The surface that this minibinder covers on its target, a bacterial protein annotated as ammonia monooxygenase, consists of an exposed strand edge, the side chains of neighbouring strands, and loops rich in proline and other nonpolar residues. The 88-residue binder pairs a short strand with that edge and sets its helices against the surroundings. All structures and binding effects described here are computed rather than measured, and may be mistaken.

Target sequence, possibly a single domain: MPKIMEAAGKLNWTFFCPGCQHHHGISTIPPGPVWIFNGDVNSPTFSPSLMVKRGPKCDPVTHLAPKGAPGQVCHSFIRGGKIQFLNDCTHELAGQTVDMVDED

Starting binder: GFNMTIEDALNIKTYEGLGEAMREIYRALKKGEISKEEVIDLSEAIAEKYFPVDSPEFGIVPDFKHLSKEEKKETKAEMRELLERLAQ

This is the structural model for those sequences.
Amino acid sequence: MPKIMEAAGKLNWTFFCPGCQHHHGISTIPPGPVWIFNGDVNSPTFSPSLMVKRGPKCDPVTHLAPKGAPGQVCHSFIRGGKIQFLNDCTHELAGQTVDMVDED
Amino acid sequence: GFNMTIEDALNIKTYEGLGEAMREIYRALKKGEISKEEVIDLSEAIAEKYFPVDSPEFGIVPDFKHLSKEEKKETKAEMRELLERLAQ
Repeated sequence: MPKIMEAAGKLNWTFFCPGCQHHHGISTIPPGPVWIFNGDVNSPTFSPSLMVKRGPKCDPVTHLAPKGAPGQVCHSFIRGGKIQFLNDCTHELAGQTVDMVDED
Repeated sequence: GFNMTIEDALNIKTYEGLGEAMREIYRALKKGEISKEEVIDLSEAIAEKYFPVDSPEFGIVPDFKHLSKEEKKETKAEMRELLERLAQ
């Protein structure tokens, strides 16, 4: 089963991230940042690591973040169809390695 | 011919400049004008300095900057192997 899906646009590959509970994009084509890809959609390797940064988590009602709140980070290696989350992730899967979710 | 230096790569400050640089790097690799080691070095320089706070579209960047020495070494070995496959 493929672990990544082609997408239109600059981020031409997508995969589900169980740590962030949404899809991340990766690019193997210019323009923009480019990862090296082993070409295997069933057991993908991308290099180097992915660093995904977003703003602080906001209150869903007020749409405000606490003053001085830290940003959100998802940092991972994608290797042989697994996601290896590094310890600097701000989500609950930090430091864990999990199988990539099949894309249908 | 290919003429981008490490210093040139460290000074890329725009999304459009990154695209031009990456396109030229991969063109030069395929033509045999640079080595896979040079591709790795240039890619690291770009990743080290490129958009730490304003990643284009979705805040997603390739990262070397936040890796340990051991992780960087492993990553470069991994990149070397992948680039070797692409050259075939």

Each step makes one or more changes to the parent, meaning the best design so far, and is judged against it.

The first step is Met22Arg+Leu67Phe+Glu71Leu. In the parent, Met22 of helix 2 rests on target Val34, while loop residue Leu67 and Glu71 of helix 4 lie against target Phe77. The triple mutant should bind the target far less avidly than the parent, and is dropped. It cannot be placed reliably on the target. A charge beside a nonpolar loop or crowding around target Phe77 could be responsible, but the changes cannot be judged separately.

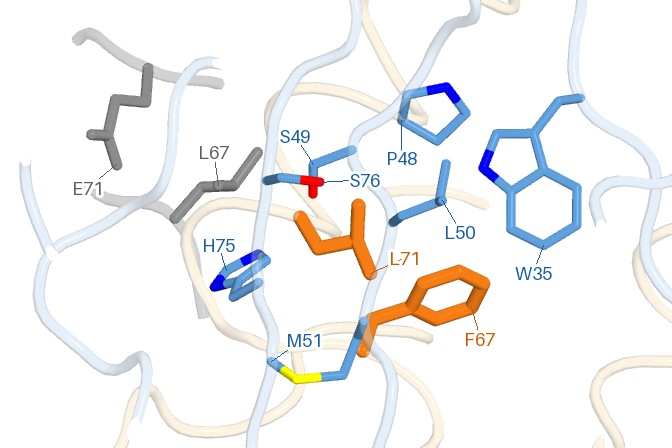
Leu67Phe+Glu71Leu is overlaid on the parent's pose, with old side chains in gray, new ones in orange, and target residues, including Pro48, Met51 and His75, in blue. Each close-up shows one of several predicted models, with close polar atoms joined by dashes; the text goes by what most predictions agree on, which may be fewer bonds.

His66Ile replaces a binder loop residue that leans on target Met51. The predicted binding outlook is strongly negative, so the parent stays. No dependable bound structure emerges. One possibility is that this spot accommodates a flat ring better than a side chain that branches next to the backbone.

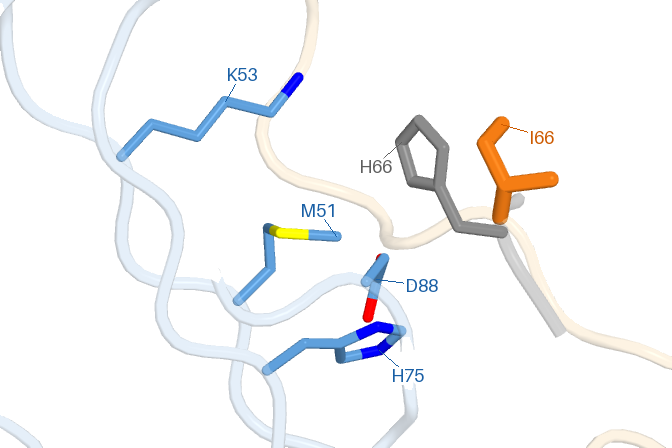
His66Ile is overlaid on the parent's pose near target Met51, Lys53 and His75.

Glu57Leu alters the loop leading into the binder's strand, where the glutamate forms a salt bridge with target Lys10. The change is predicted to weaken binding greatly and is not kept. The variant has no clear position on the target. Leucine cannot pair with lysine, although the cost may also come from putting a greasy side chain on a loop that prefers water.

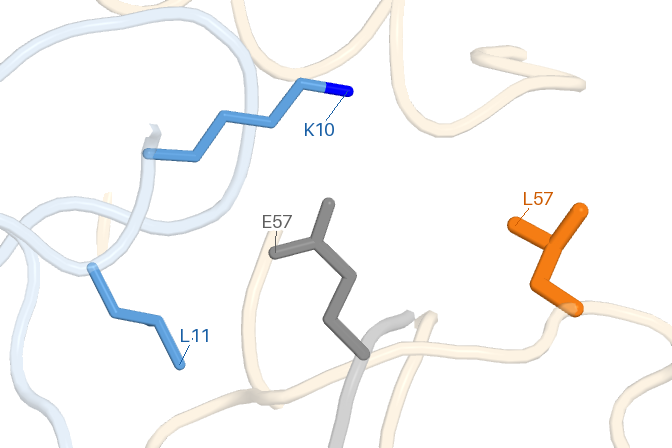
Glu57Leu is overlaid on the parent's pose beside target Lys10 and Leu11.

Ser43His falls in helix 3, where the serine makes no lasting contact with the target. It is expected to leave the design a much stronger binder, and the variant becomes the parent. His43 hydrogen-bonds to the backbone of target Val34 and presses against target Ile36, while binder Leu18 loses touch with target Gly32 and Pro33. Histidine probably spans a gap that serine cannot, offering a polar ring nitrogen to the backbone and a flat surface to the isoleucine.

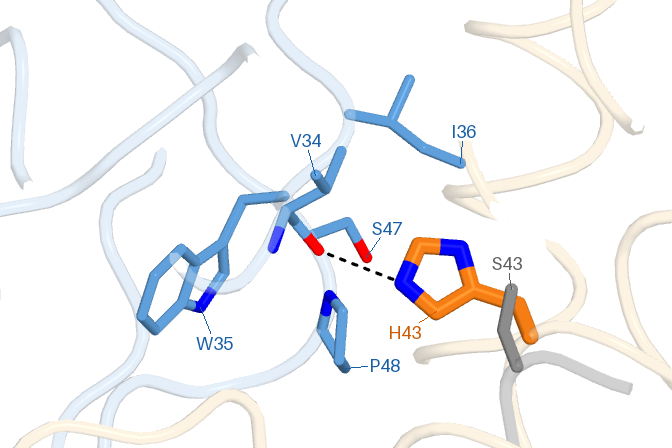
Ser43His is shown with target Val34, Trp35 and Ile36.

Glu78Arg reverses a charge in helix 4. The glutamate lies against target Thr45, Ser47 and Arg79, with a hydrogen bond to the serine and a salt bridge to the arginine. The modelled grip of the variant loosens sharply, and Glu78 is retained. No trustworthy complex is available to inspect, but the likely cause is repulsion from target Arg79 where there was attraction.

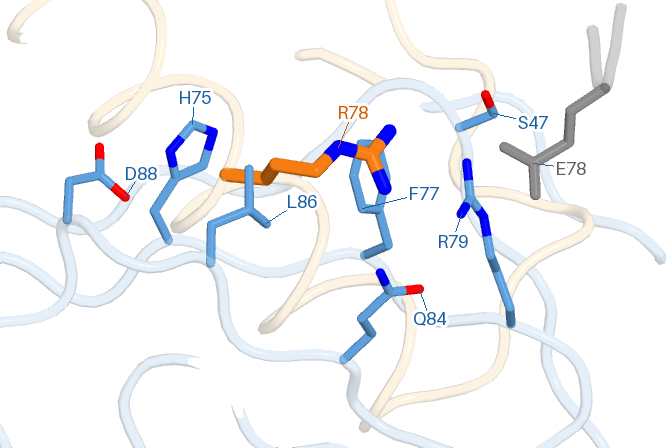
Glu78Arg is overlaid on the parent's pose near target Ser47, Phe77 and Arg79.

Leu83Gly removes a side chain near the end of helix 4 that touches target Ile36. This mutant should bind much less avidly than the parent and is set aside. Its placement on the target is uncertain. Glycine offers no side chain to pack with and tends to destabilize helices, and either effect could matter.

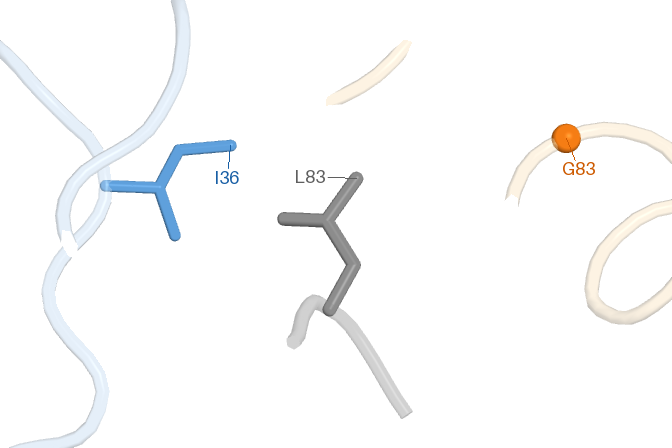
Leu83Gly is overlaid on the parent's pose next to target Ile36.

Glu57Phe returns to the loop before the strand, where the glutamate has no persistent target contact in the current parent. The computed outlook for binding is strongly negative, and Glu57 stays. The variant yields no reliable complex. With no steady salt bridge to lose, the contacts do not explain this result. Taken with Glu57Leu, it suggests that the loop tolerates a large nonpolar residue poorly here.

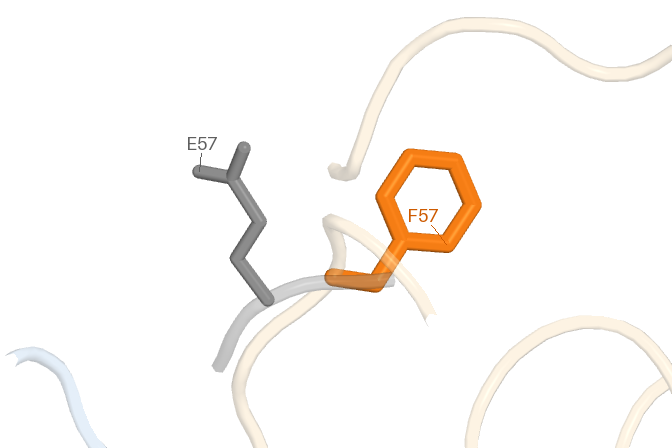
Glu57Phe is shown with no target residue near enough to draw.

Leu83Met puts a flexible, unbranched side chain in place of the leucine that meets target Ile36. It is predicted to weaken binding severely, so the parent is unchanged. The bound arrangement is again unresolved. Since methionine is nonpolar and suits helices, the two substitutions at this position together point to a need for leucine's particular shape.

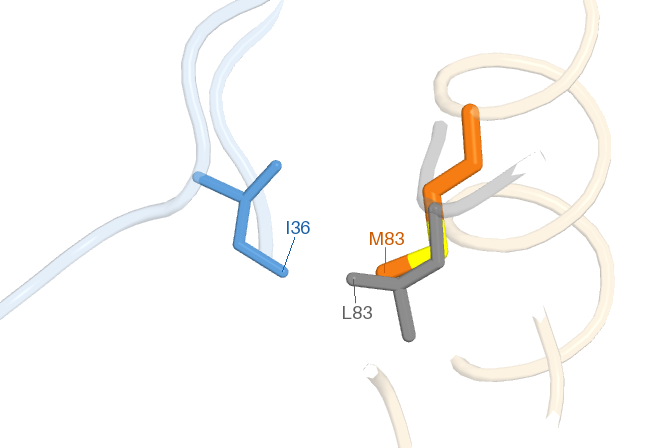
Leu83Met is shown with target Ile36.

Glu71Gln removes the charge from a helix 4 residue that sits against target Phe77. The change should leave the design a stronger binder, and it is carried forward. Gln71 only grazes target Phe77 and Leu86, so added contact does not account for the gain. A neutral amide may simply be easier than a carboxylate to hold beside these nonpolar side chains.

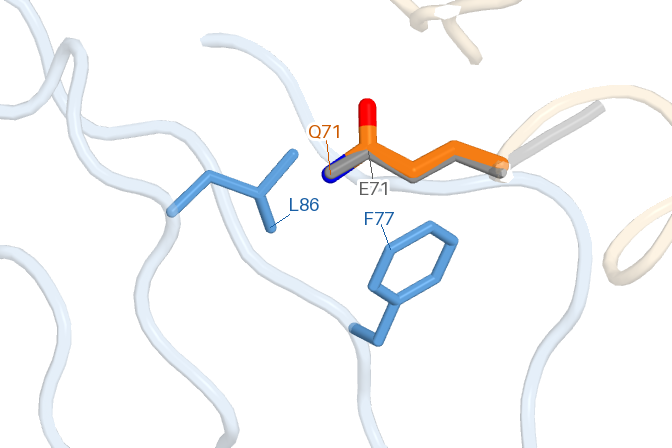
Glu71Gln is shown with target Phe77 and Leu86.

His66Trp enlarges the loop ring that rests on target Met51. The predicted grip neither tightens nor loosens appreciably, and the parent keeps His66. Trp66 still covers target Met51 and also reaches target Lys53, while binder Asp63 gains a hydrogen bond to target Ser49. These additions bring no clear benefit. Alongside His66Ile, the result suggests that a flat ring matters more than its size.

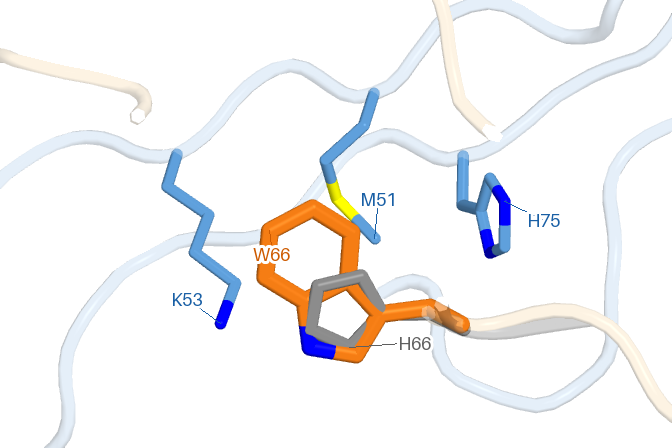
His66Trp is shown with target Met51, Lys53 and His75.

Leu18Gln introduces a polar group in helix 2, where the leucine now just brushes target Pro31. It is expected to weaken binding and is not adopted. Gln18 has no stable contact with the target, though binder Tyr15 picks up target Pro33. So little direct contact is lost that the effect may be indirect, with leucine helping to hold the binder's own helices in place.

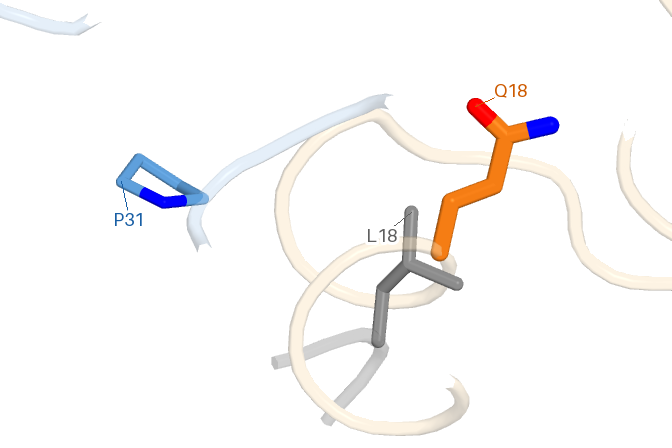
Leu18Gln is shown with target Pro31.

Phe51Ala+Phe58Val+Asp63Leu changes two loop residues and one strand residue. Both phenylalanines cover target Gly32 and Pro33, and Phe58 also meets target Lys10. Asp63 pairs through its backbone with target Ser49, touches target Met51 and hydrogen-bonds to target His75. The combination is predicted to leave a much weaker binder and is discarded.

Ala51 no longer holds on to the target, and Val58 lies against target Arg54 instead. Leu63 preserves the backbone pairing and touches target Met51 and His75, but cannot hydrogen-bond to the histidine. Elsewhere, binder His66 leaves target Met51, and binder Tyr50 gains hydrogen bonds to the backbone of target Pro31 and Gly32. Lost aromatic cover and the lost polar contact are both plausible causes, and this step cannot distinguish them.

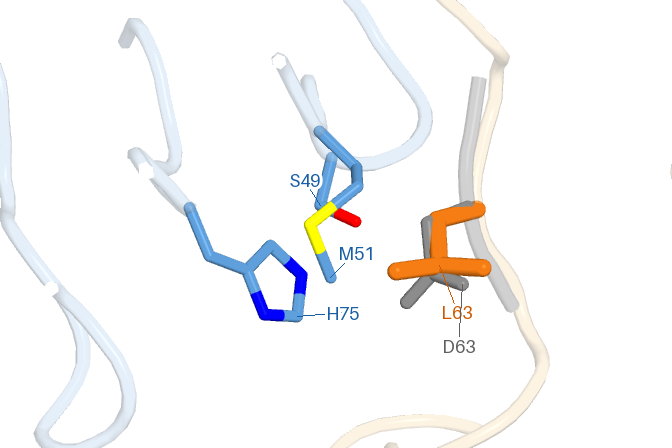
Asp63Leu is shown with target Ser49, Met51 and His75.

Met22Gln+Tyr26Phe+Glu44Leu spans helices 2 and 3. Met22 contacts target Pro30 and Val34, Tyr26 skims target Val34 and Ile36, and Glu44 has no consistent partner on the target. The computed grip tightens, and this variant becomes the parent.

Gln22 stays against target Val34 and hydrogen-bonds to the backbone of target Gly32 and Val34. Phe26 settles on target Ile36, and Leu44 on target Pro48. Binder Gln71 now sits against target Phe77, while binder Phe64 loses target Pro48. The set seems to match an amide to exposed backbone and hydrocarbon to nonpolar side chains, though no single change can take the credit.

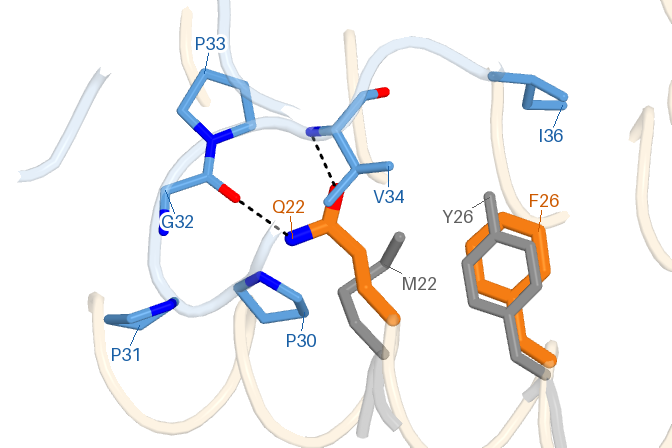
Met22Gln+Tyr26Phe is shown with target Pro30 through Val34 and Ile36.

Leu44Pro replaces the helix 3 leucine that now meets target Pro48. The mutant should bind far less avidly than the parent, which is retained. Pro44 makes no sustained contact with the target. Proline also lacks the backbone amide hydrogen that a helix uses, so it may distort the segment carrying binder His43.

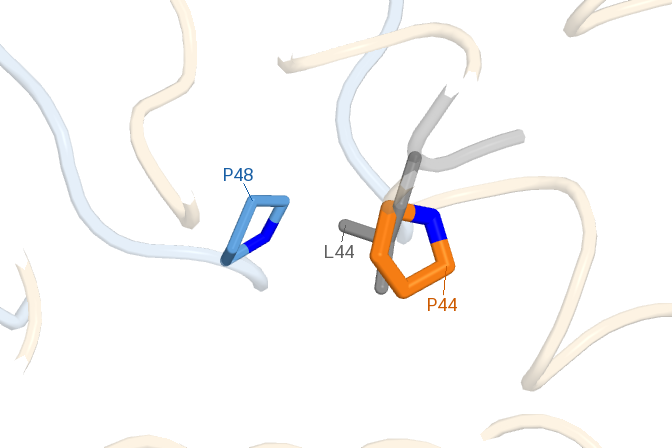
Leu44Pro is shown with target Pro48.

Val61Thr swaps a methyl for a hydroxyl in the binder's strand, where valine meets target Met51 through both backbone hydrogen bonding and side-chain packing. The binding outlook is predicted to be negative, and Val61 stays. Thr61 keeps both kinds of interaction, so the contacts alone do not explain the decline. A hydroxyl is presumably a poorer neighbour for the nonpolar methionine.

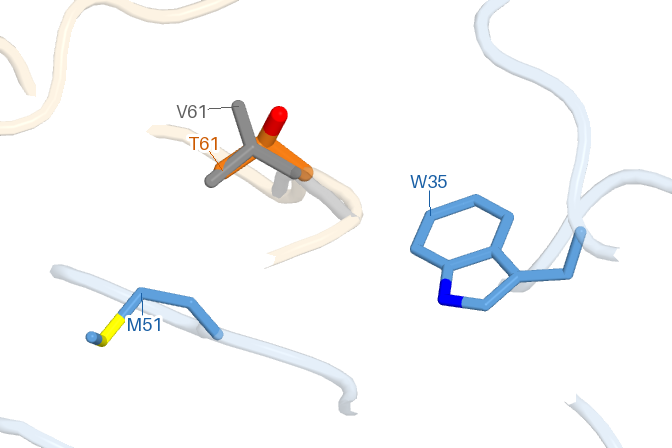
Val61Thr is shown with target Trp35 and Met51.

Leu44Phe+Ile60Tyr+Met79Lys changes helix 3, the strand and helix 4, where the old residues touch target Pro48, Val52 and Ile36, respectively. The set is modelled to weaken binding greatly and is not kept. No convincing bound arrangement is found. The larger rings may not fit, and lysine brings a charge to a nonpolar patch, but their shares of the loss are unknown.

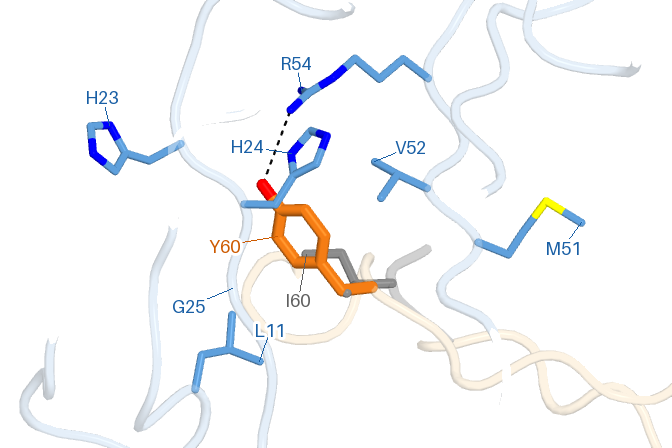
Ile60Tyr is shown with target residues including Gly25, Val52 and Arg54.

Val61Ser puts a smaller, polar side chain at the strand position that pairs with and leans on target Met51. It should leave the design a weaker binder, so the parent stands. Ser61 keeps the backbone pairing but loses the side-chain contact. Binder Phe51 gains target Met51 and Lys53, and binder Ile60 gains target Gly25, while binder Gln22 loses its bond to target Gly32 and binder Phe26 leaves target Ile36. Both serine and threonine thus suggest that position 61 needs a nonpolar side chain as well as a paired backbone.

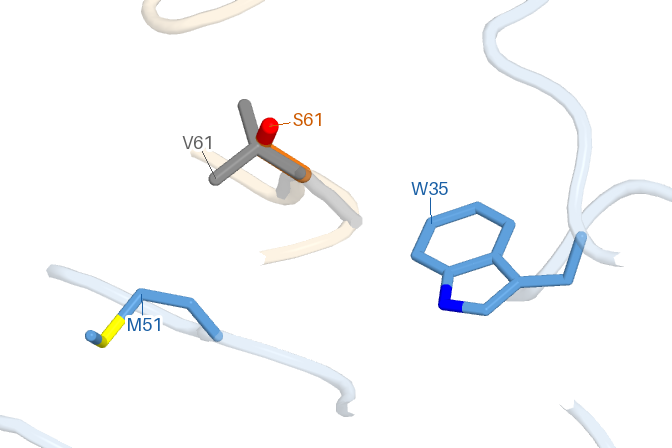
Val61Ser is shown with target Trp35 and Met51.

Gln22Ala+Arg23Glu+Phe26Glu remakes one face of helix 2. Gln22 bonds to the backbone of target Gly32 and Val34, Arg23 lies along target Pro30, and Phe26 covers target Ile36. The variant's predicted grip loosens greatly, and it is dropped. Ala22 scarcely reaches target Val34, Glu23 still touches target Pro30, and Glu26 has no lasting contact. Lost hydrogen bonds, lost nonpolar cover and added negative charge could each contribute.

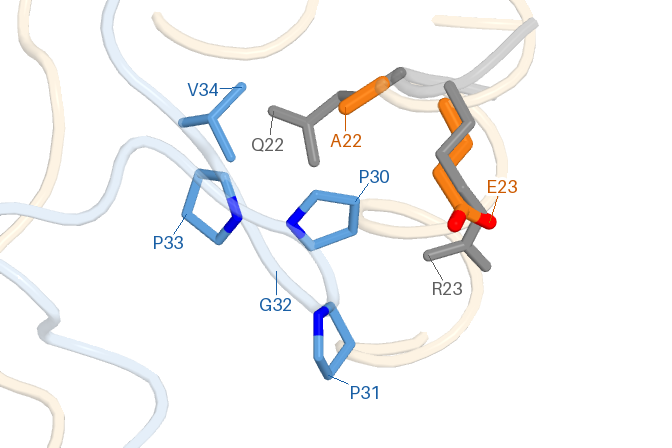
Gln22Ala+Arg23Glu is shown with target Pro30 through Val34.

Leu44Phe, now made alone, replaces the leucine on target Pro48 with an aromatic residue. The mutant should bind much less avidly than the parent and is not carried forward. Phe44 finds no steady partner on the target. Binder Gln22 and His43 lose their hydrogen bonds to target Gly32 and Val34, respectively, and binder Tyr15 shifts from target Pro31 to Pro33. The ring probably fits poorly and unsettles the neighbouring interface.

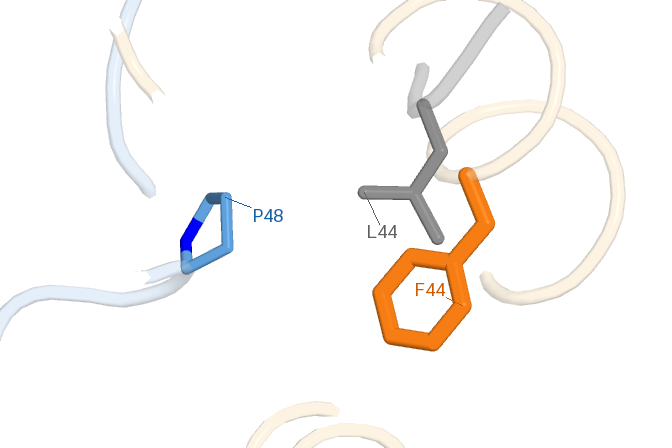
Leu44Phe is shown with target Pro48.

The best design overall is Met22Gln+Tyr26Phe+Ser43His+Glu44Leu+Glu71Gln. It is predicted to bind far better than the starting binder, and its interface is modelled with confidence.

Its sequence: GFNMTIEDALNIKTYEGLGEAQREIFRALKKGEISKEEVIDLHLAIAEKYFPVDSPEFGIVPDFKHLSKEQKKETKAEMRELLERLAQ

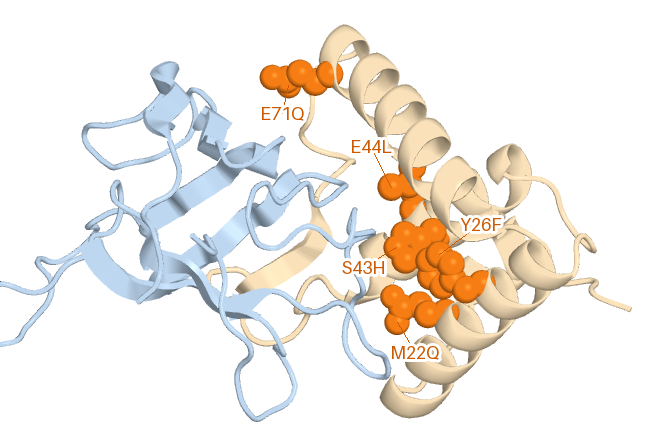
The whole final complex shows the target in pale blue and the binder in pale orange, with side chains that differ from the start as orange spheres.

Against this target, the predictions favor a binder strand, from Gly59 to Asp63, paired with the backbone of target Ser49, Met51 and Lys53. Beside target Met51, they prefer nonpolar valine at binder position 61 and a flat ring, histidine or tryptophan, at 66. Along the target loop containing Gly32 and Val34, they favor side chains that reach and hydrogen-bond to exposed backbone. Binder His43 is the clearest case, while Gln22 is supported as part of a set with Phe26 and Leu44.

The favored nonpolar contacts appear to depend on shape, with binder Leu44 on target Pro48 and binder Leu83 on target Ile36, which binder Phe26, Met79 and Leu82 also cover. The predictions further prefer acidic Glu78 opposite target Arg79, neutral Gln71 beside target Phe77, and keeping binder Leu18 and Glu57 despite their scant direct contact. On the binder, they argue against a positive charge at 78, small hydroxyl side chains at 61, isoleucine at 66, large nonpolar residues at 57, proline or phenylalanine at 44, and glycine or methionine at 83.